# Designing a minibinder for a redoxin domain-containing protein

The target is a redoxin domain-containing protein from a Chloroflexota bacterium.

Target sequence: MSTATTGLRVKITDQMPSVGQRATDGYLLNLRTFVGRQPAIFLFFGGPSLKGAPRERGDALANALKEAFARLGKLGVAVVGVTTDNEKQQADYVAELGLPYLLFCDERRIAVELLGIPTTSDRGNVNAEPTAFAVGLDGTILDIVEQAAPKGLVARLLEAIFPPG

Starting binder: RKFSLHPSPEFLEKEEKFDKLAAELRELIEKAKNPKIRKEAKEELRKVEDEFYDIQPSDDFTDEERKKMDELSEEVDKLIIKLRAIQ

Predicted complex (target, then binder):
Amino acid sequence: MSTATTGLRVKITDQMPSVGQRATDGYLLNLRTFVGRQPAIFLFFGGPSLKGAPRERGDALANALKEAFARLGKLGVAVVGVTTDNEKQQADYVAELGLPYLLFCDERRIAVELLGIPTTSDRGNVNAEPTAFAVGLDGTILDIVEQAAPKGLVARLLEAIFPPG
Amino acid sequence: RKFSLHPSPEFLEKEEKFDKLAAELRELIEKAKNPKIRKEAKEELRKVEDEFYDIQPSDDFTDEERKKMDELSEEVDKLIIKLRAIQ
């Protein structure tokens, strides 16, 4: 029943903003961490605090990135998930699903609010609506996939990072 | 004061310096063989990282914030030196 946050505050061709928060390896991760080193995919989504169909959608997105992780690694593309769950919930979620990539802990919703990621509220928990970013080597936002669904997501983001010829 | 989508080049330079030092310390922490030393160093790094990233990216950050960012980078460098000395 709760409404989403108003629209995105960044667009394709913008630089990914600097936001540093804890990641599931226990170290701080900045959304610009990979600039100058490799292109990156960031997936904002609803995590383990969701229930029912919304939870299943989040799990499907997380697993889609998991299944593509080896291929993305071979292509030199970093992968980070972003949820508004606390660090404990994220650590448990990573272990439960066997996620091979980090989750960025946006519990304080700094990244979500700065970027204008739509959110929903459920039982006092605020979760990001699925929104994926492809970020180029130079930090440029190359694609934004709103209302991201697991099918075809990785292929679309890769096409933005490595456009056909 | 406002969290900026476009922080100043000076802020980004100091952030990059801190991040490089923190990454170096992280590698030393992960290589430490004594689990107690590793845990303590990781907790110390976490504290410094939290203080650093409480200083929000800004195009108008103050002299006090500039000094604090430099001091936190120096704290990480001191932890690097300390950890190298006991390895």

All structures and binding outcomes described here are computed predictions, not measurements.

## Round 1: R46→E

Swapping R46→E in the binder's second helix causes a large predicted loss against the starting design, our initial reference. The arginine lies against target R22, despite their like charges, and forms a salt bridge with target E87. Glutamate yields no reliable binding arrangement, plausibly because it cannot reproduce these interactions.

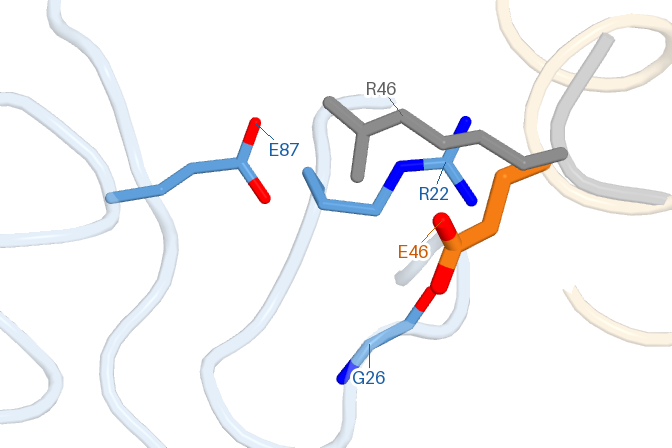
R46→E overlaid on the reference pose near target R22, G26 and E87, with the old side chain gray, the new one orange and target residues blue. Only one of the repeated predictions is pictured each time, with dashes for its possible hydrogen bonds; only those that persist from model to model count as bonds in the text.

## Round 2: K36→E

With K36→E, also in the second helix, predicted binding is essentially unchanged. Neither side chain makes lasting contact with the target, which probably explains why reversing the charge matters so little. The reference stays.

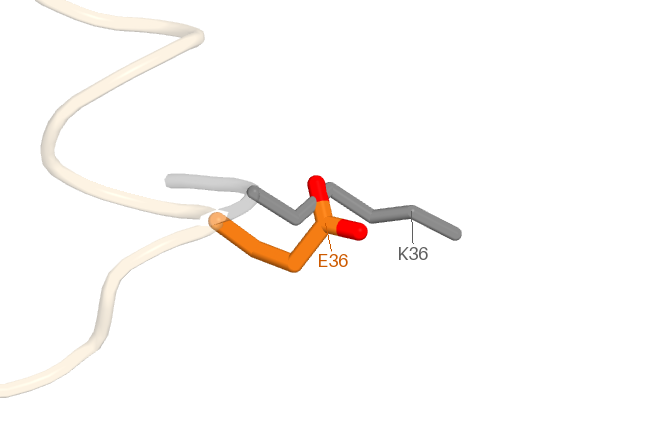
K36→E, with no target residue near enough to show.

## Round 3: H6→Y

The swap H6→Y, in the binder's N-terminal loop, is expected to help. Histidine has no consistent partner, whereas tyrosine rests against target Q15 and P17 and hydrogen-bonds to the Q15 backbone. Its larger ring and hydroxyl seem to suit this partly polar surface. Meanwhile, binder R26 trades a hydrogen bond to the target L28 backbone for a salt bridge with target D25. This design becomes the reference.

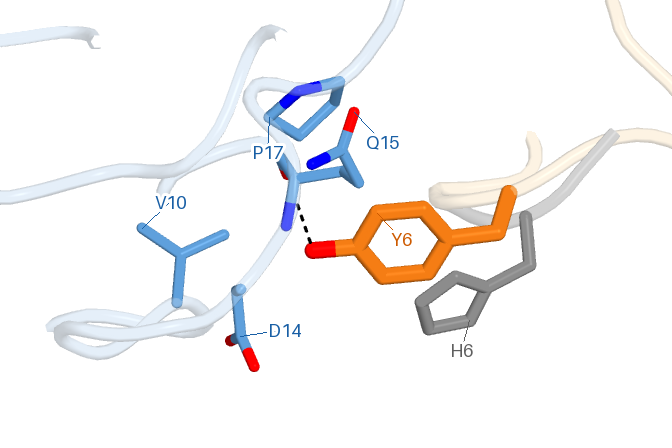
H6→Y beside target V10, D14, Q15 and P17.

## Round 4: D50→S

In the second helix, D50→S makes the modelled interaction much weaker. Aspartate forms a salt bridge with target R22 that neutral serine cannot supply. The complex can no longer be placed with confidence, suggesting that this charge pair helps anchor it.

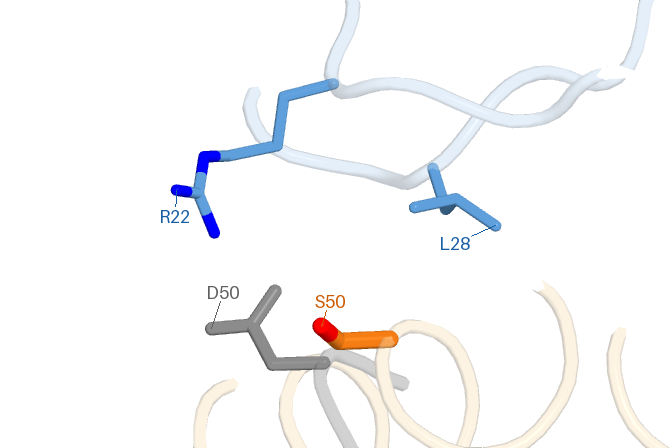
D50→S near target R22 and L28.

## Round 5: L12→A + Y53→F

The combination L12→A + Y53→F scores below the reference. In the first helix, L12 only grazes target S18, and alanine loses that contact. In the second, Y53 lies against target G20 and L28 and hydrogen-bonds to target N30. Phenylalanine, lacking the hydroxyl, sits against target G20, Q21 and R108 instead. This round alone cannot apportion the loss between the swaps.

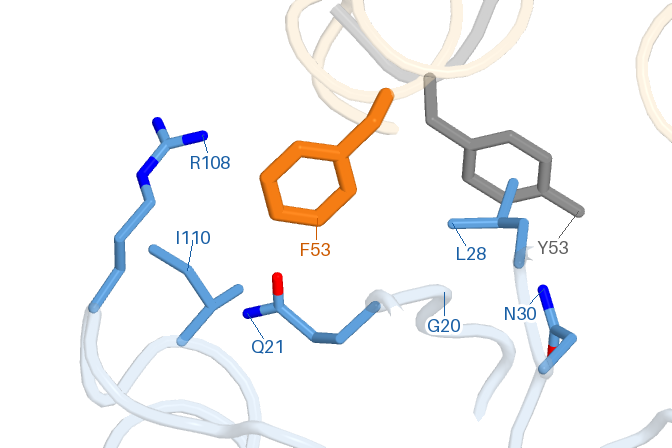
Y53→F among target G20, Q21, L28, N30, R108 and I110.

## Round 6: E13→R

The predicted effect of E13→R, in the first helix, is neutral. Neither glutamate nor arginine engages the target steadily, so the new charge has no evident partner. The swap is not kept.

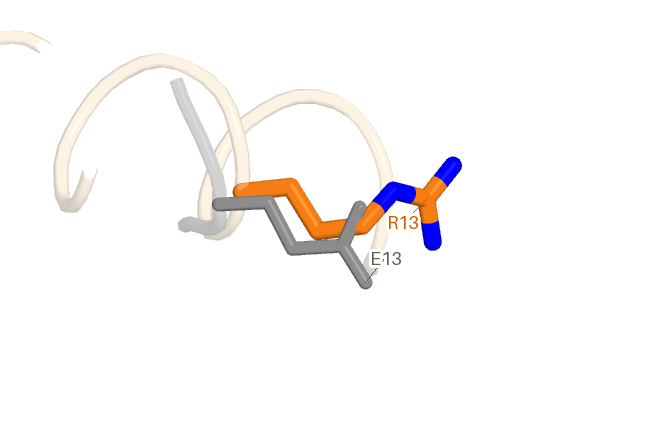
E13→R, with no target residue within drawing range.

## Round 7: E15→K

E15→K, further along the first helix, is expected to hurt severely. Glutamate hydrogen-bonds to target S18, while the lysine variant has no dependable docked position. Lysine's side chain donates hydrogen bonds instead of accepting them, a likely mismatch here.

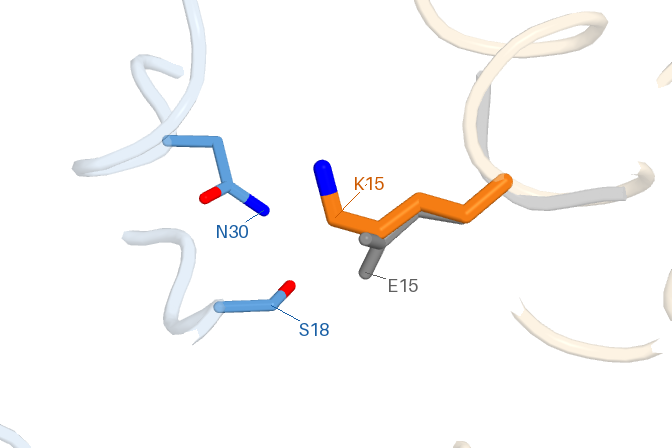
E15→K overlaid on the reference pose near target S18 and N30.

## Round 8: Y53→F

On its own, Y53→F gives a predicted loss. The binder's ring keeps contact with target L28 but exchanges target G20 for Q21 and R108, and the hydrogen bond to target N30 disappears. The hydroxyl may help position the ring. This swap could account for the decline in round 5, although L12→A remains untested alone.

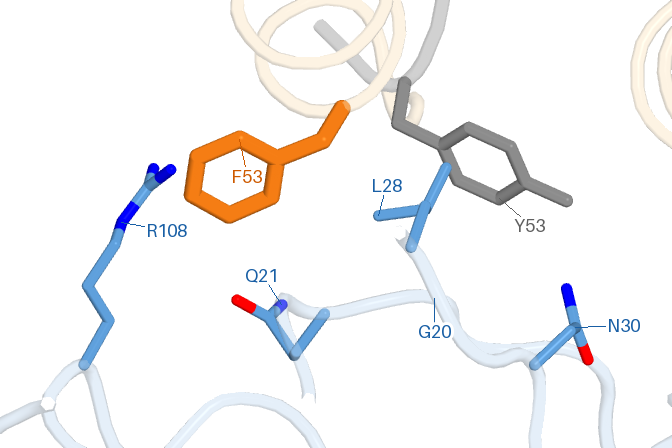
Y53→F near target G20, Q21, L28, N30 and R108.

## Round 9: R26→M

For R26→M in the first helix, the predicted effect is strongly negative. Arginine lies along target Y27 and pairs with target D25. Methionine offers a long nonpolar chain but no charge, and the binding arrangement becomes uncertain. Packing alone appears insufficient.

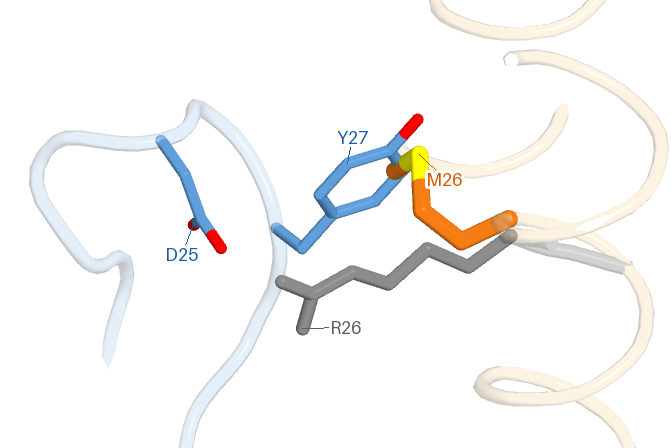
R26→M overlaid on the reference pose beside target D25 and Y27.

## Round 10: E49→Q

The modelled interaction gets weaker with E49→Q in the second helix. Glutamate presses against target R22 and L28, forming a salt bridge with R22 and a hydrogen bond to the L28 backbone. Glutamine still touches L28 but keeps only a hydrogen bond to R22. The shapes are similar, so the missing charge is the likely cause. Added contact between binder L5 and target R9 does not compensate.

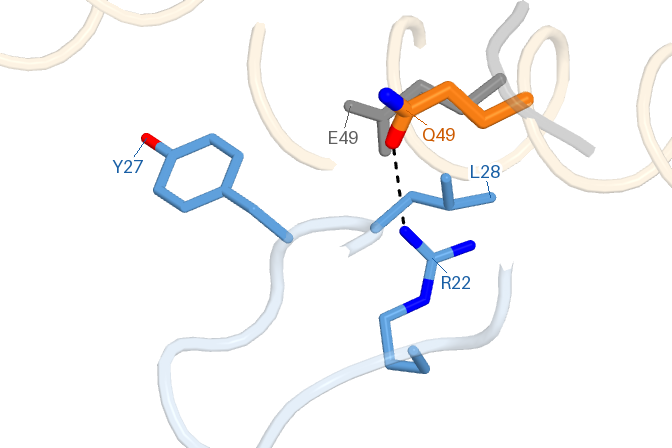
E49→Q beside target R22, Y27 and L28.

## Round 11: D19→T

D19→T, in the first helix, scores below the reference. Aspartate merely brushes target N30, and threonine has no persistent contact. So small a difference does not readily explain the result, though β-branched threonine is generally a poor helix former.

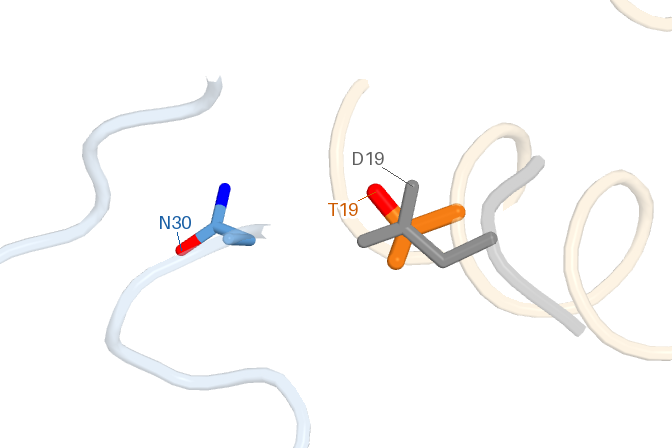
D19→T near target N30.

## Round 12: S4→P + M69→L

Together, S4→P + M69→L bring a predicted gain and become part of the reference. Binder position 4, in the N-terminal loop, only skims target L114 with either side chain. Position 69, in the third helix, makes no steady target contact before or after. Nearby in the loop, binder F3 gains packing against target L114, and binder L5 against target R9. Proline might stiffen the loop, but neither swap can be credited separately.

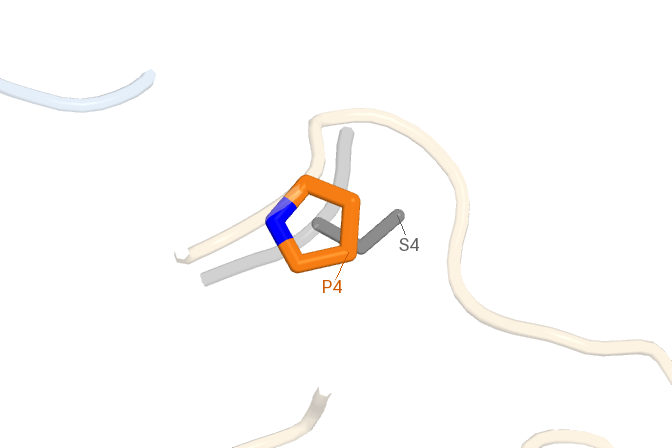
S4→P, with no target residue close enough to display.

## Round 13: F3→R + D50→Y

The pair F3→R + D50→Y scores far below the reference. In the N-terminal loop, F3 covers target I110 and L114, while D50 in the second helix pairs with target R22. The variant has no trustworthy bound structure. Tyrosine removes the same charge that serine did in round 4, but this comparison cannot separate the swaps.

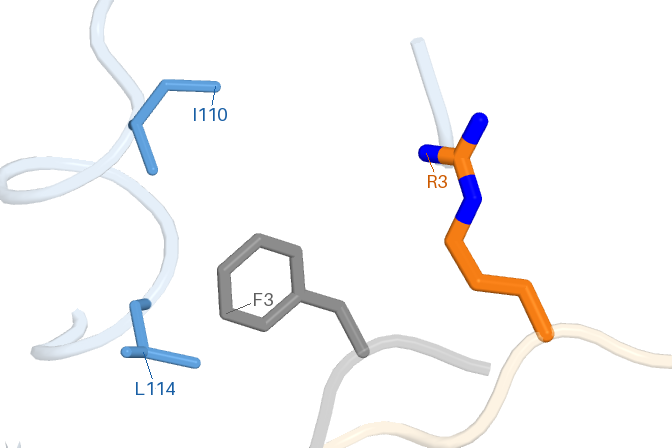
F3→R overlaid on the reference pose near target I110 and L114.

## Round 14: P7→L

A large predicted loss follows P7→L in the N-terminal loop. Proline has no stable target contact, yet with leucine the binder's placement becomes unreliable. Contacts do not explain this; proline's constrained backbone may hold neighbouring binder residues L5 and Y6 in position.

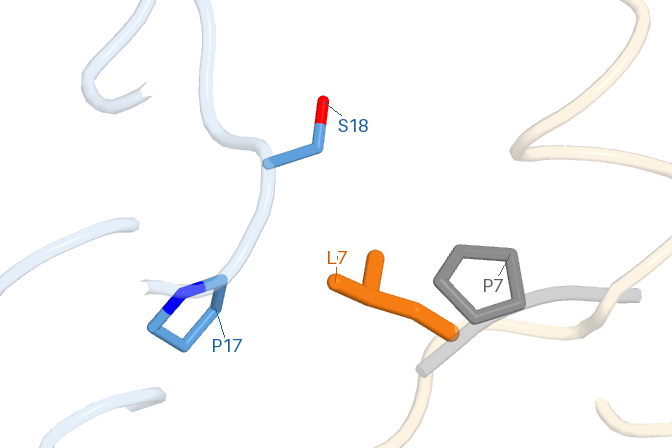
P7→L near target P17 and S18.

## Round 15: Y53→S

Shortening the side chain with Y53→S is expected to hurt. Tyrosine sits against target G20 and L28, whereas serine makes only glancing contact with these and with target Q21 and R108. Binder F3 also loses its packing on target L114, although binder R46 gains a backbone hydrogen bond to target R22. Taken with round 8, this suggests that neither a ring nor a hydroxyl alone replaces tyrosine.

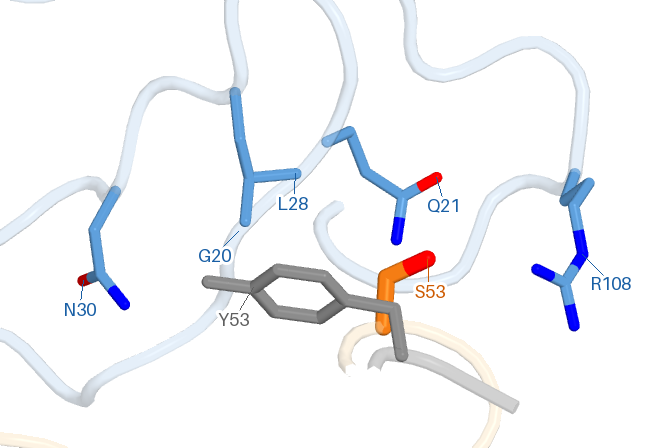
Y53→S among target G20, Q21, L28, N30 and R108.

## Round 16: R46→K

With R46→K, the modelled interaction gets far weaker. Lysine preserves the positive charge but, like glutamate in round 1, gives no convincing complex. Charge is therefore probably only part of the requirement. Arginine's flat guanidinium group may be what lets it lie against target R22 while reaching target E87.

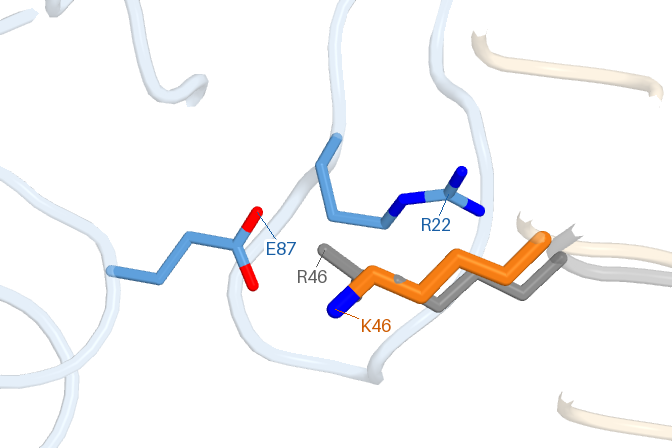
R46→K beside target R22 and E87.

## Round 17: L5→I

The predicted effect of L5→I, in the N-terminal loop, is sharply negative. Leucine nestles among target R9, P17 and L114, while isoleucine leaves the docking unresolved. The two are equal in size and similarly hydrophobic, so branching closer to the backbone probably spoils the fit.

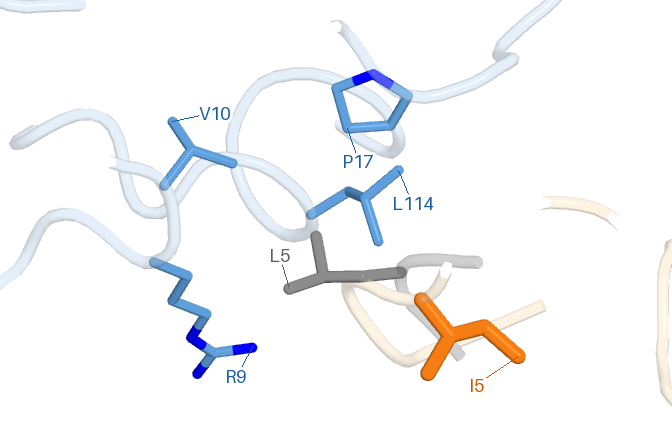
L5→I among target R9, V10, P17 and L114.

## Round 18: F3→R

Alone, F3→R scores above the reference and is kept. Arginine preserves phenylalanine's packing on target I110 and L114 and adds a hydrogen bond to the target S18 backbone. Its hydrocarbon stem can apparently cover the nonpolar patch while its tip reaches a polar partner. Binder L5 also shifts its contact from target R9 to V10. In hindsight, D50→Y is the likely source of the loss in round 13.

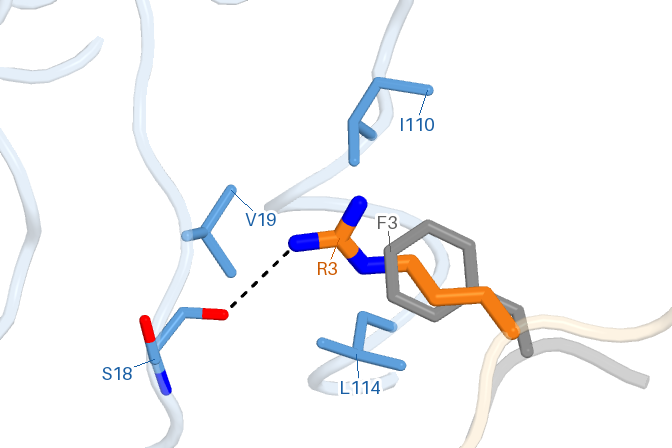
F3→R near target S18, V19, I110 and L114.

## What the predictions favor

The best design carries F3→R + S4→P + H6→Y + M69→L. It is predicted to bind far better than the starting design, and its interface is modelled with confidence.

Final binder: RKRPLYPSPEFLEKEEKFDKLAAELRELIEKAKNPKIRKEAKEELRKVEDEFYDIQPSDDFTDEERKKLDELSEEVDKLIIKLRAIQ

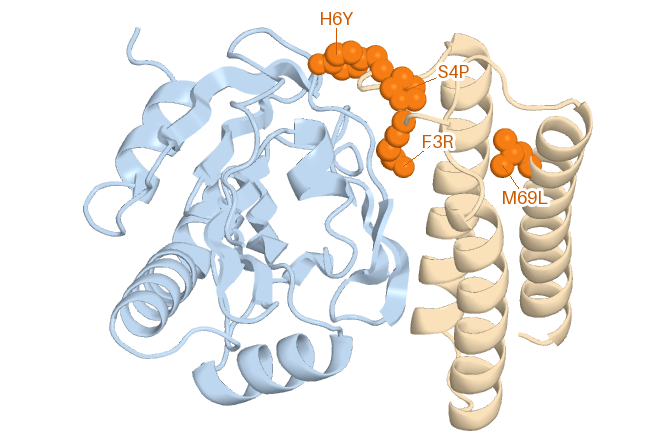
The final complex, with the target pale blue, the binder pale orange and side chains that differ from the start as orange spheres.

In the binder's N-terminal loop, the predictions favor side chains that combine packing with backbone hydrogen bonding: R3 over target I110 and L114, reaching S18, and Y6 against target Q15 and P17. Between them, binder L5 fits target V10, P17 and L114. Proline at binder position 7 is preferred to leucine.

Around target R22, the favored arrangement is acidic side chains at binder positions 49 and 50, with arginine at 46 reaching target E87. Binder Y53 covers target G20 and L28 and can hydrogen-bond to N30. In the first helix, the preferences are binder E15 facing target S18, D19 near target N30, and R26 along target Y27. Binder E30, K42 and L45 also surround target Y27, but their alternatives are untested.

The predictions argue against neutralizing or reversing the interface charges at binder positions 15, 26, 46, 49 and 50. They also discourage assuming that a similar side chain will serve: L5→I, R46→K, E49→Q and Y53→F are all expected to weaken binding.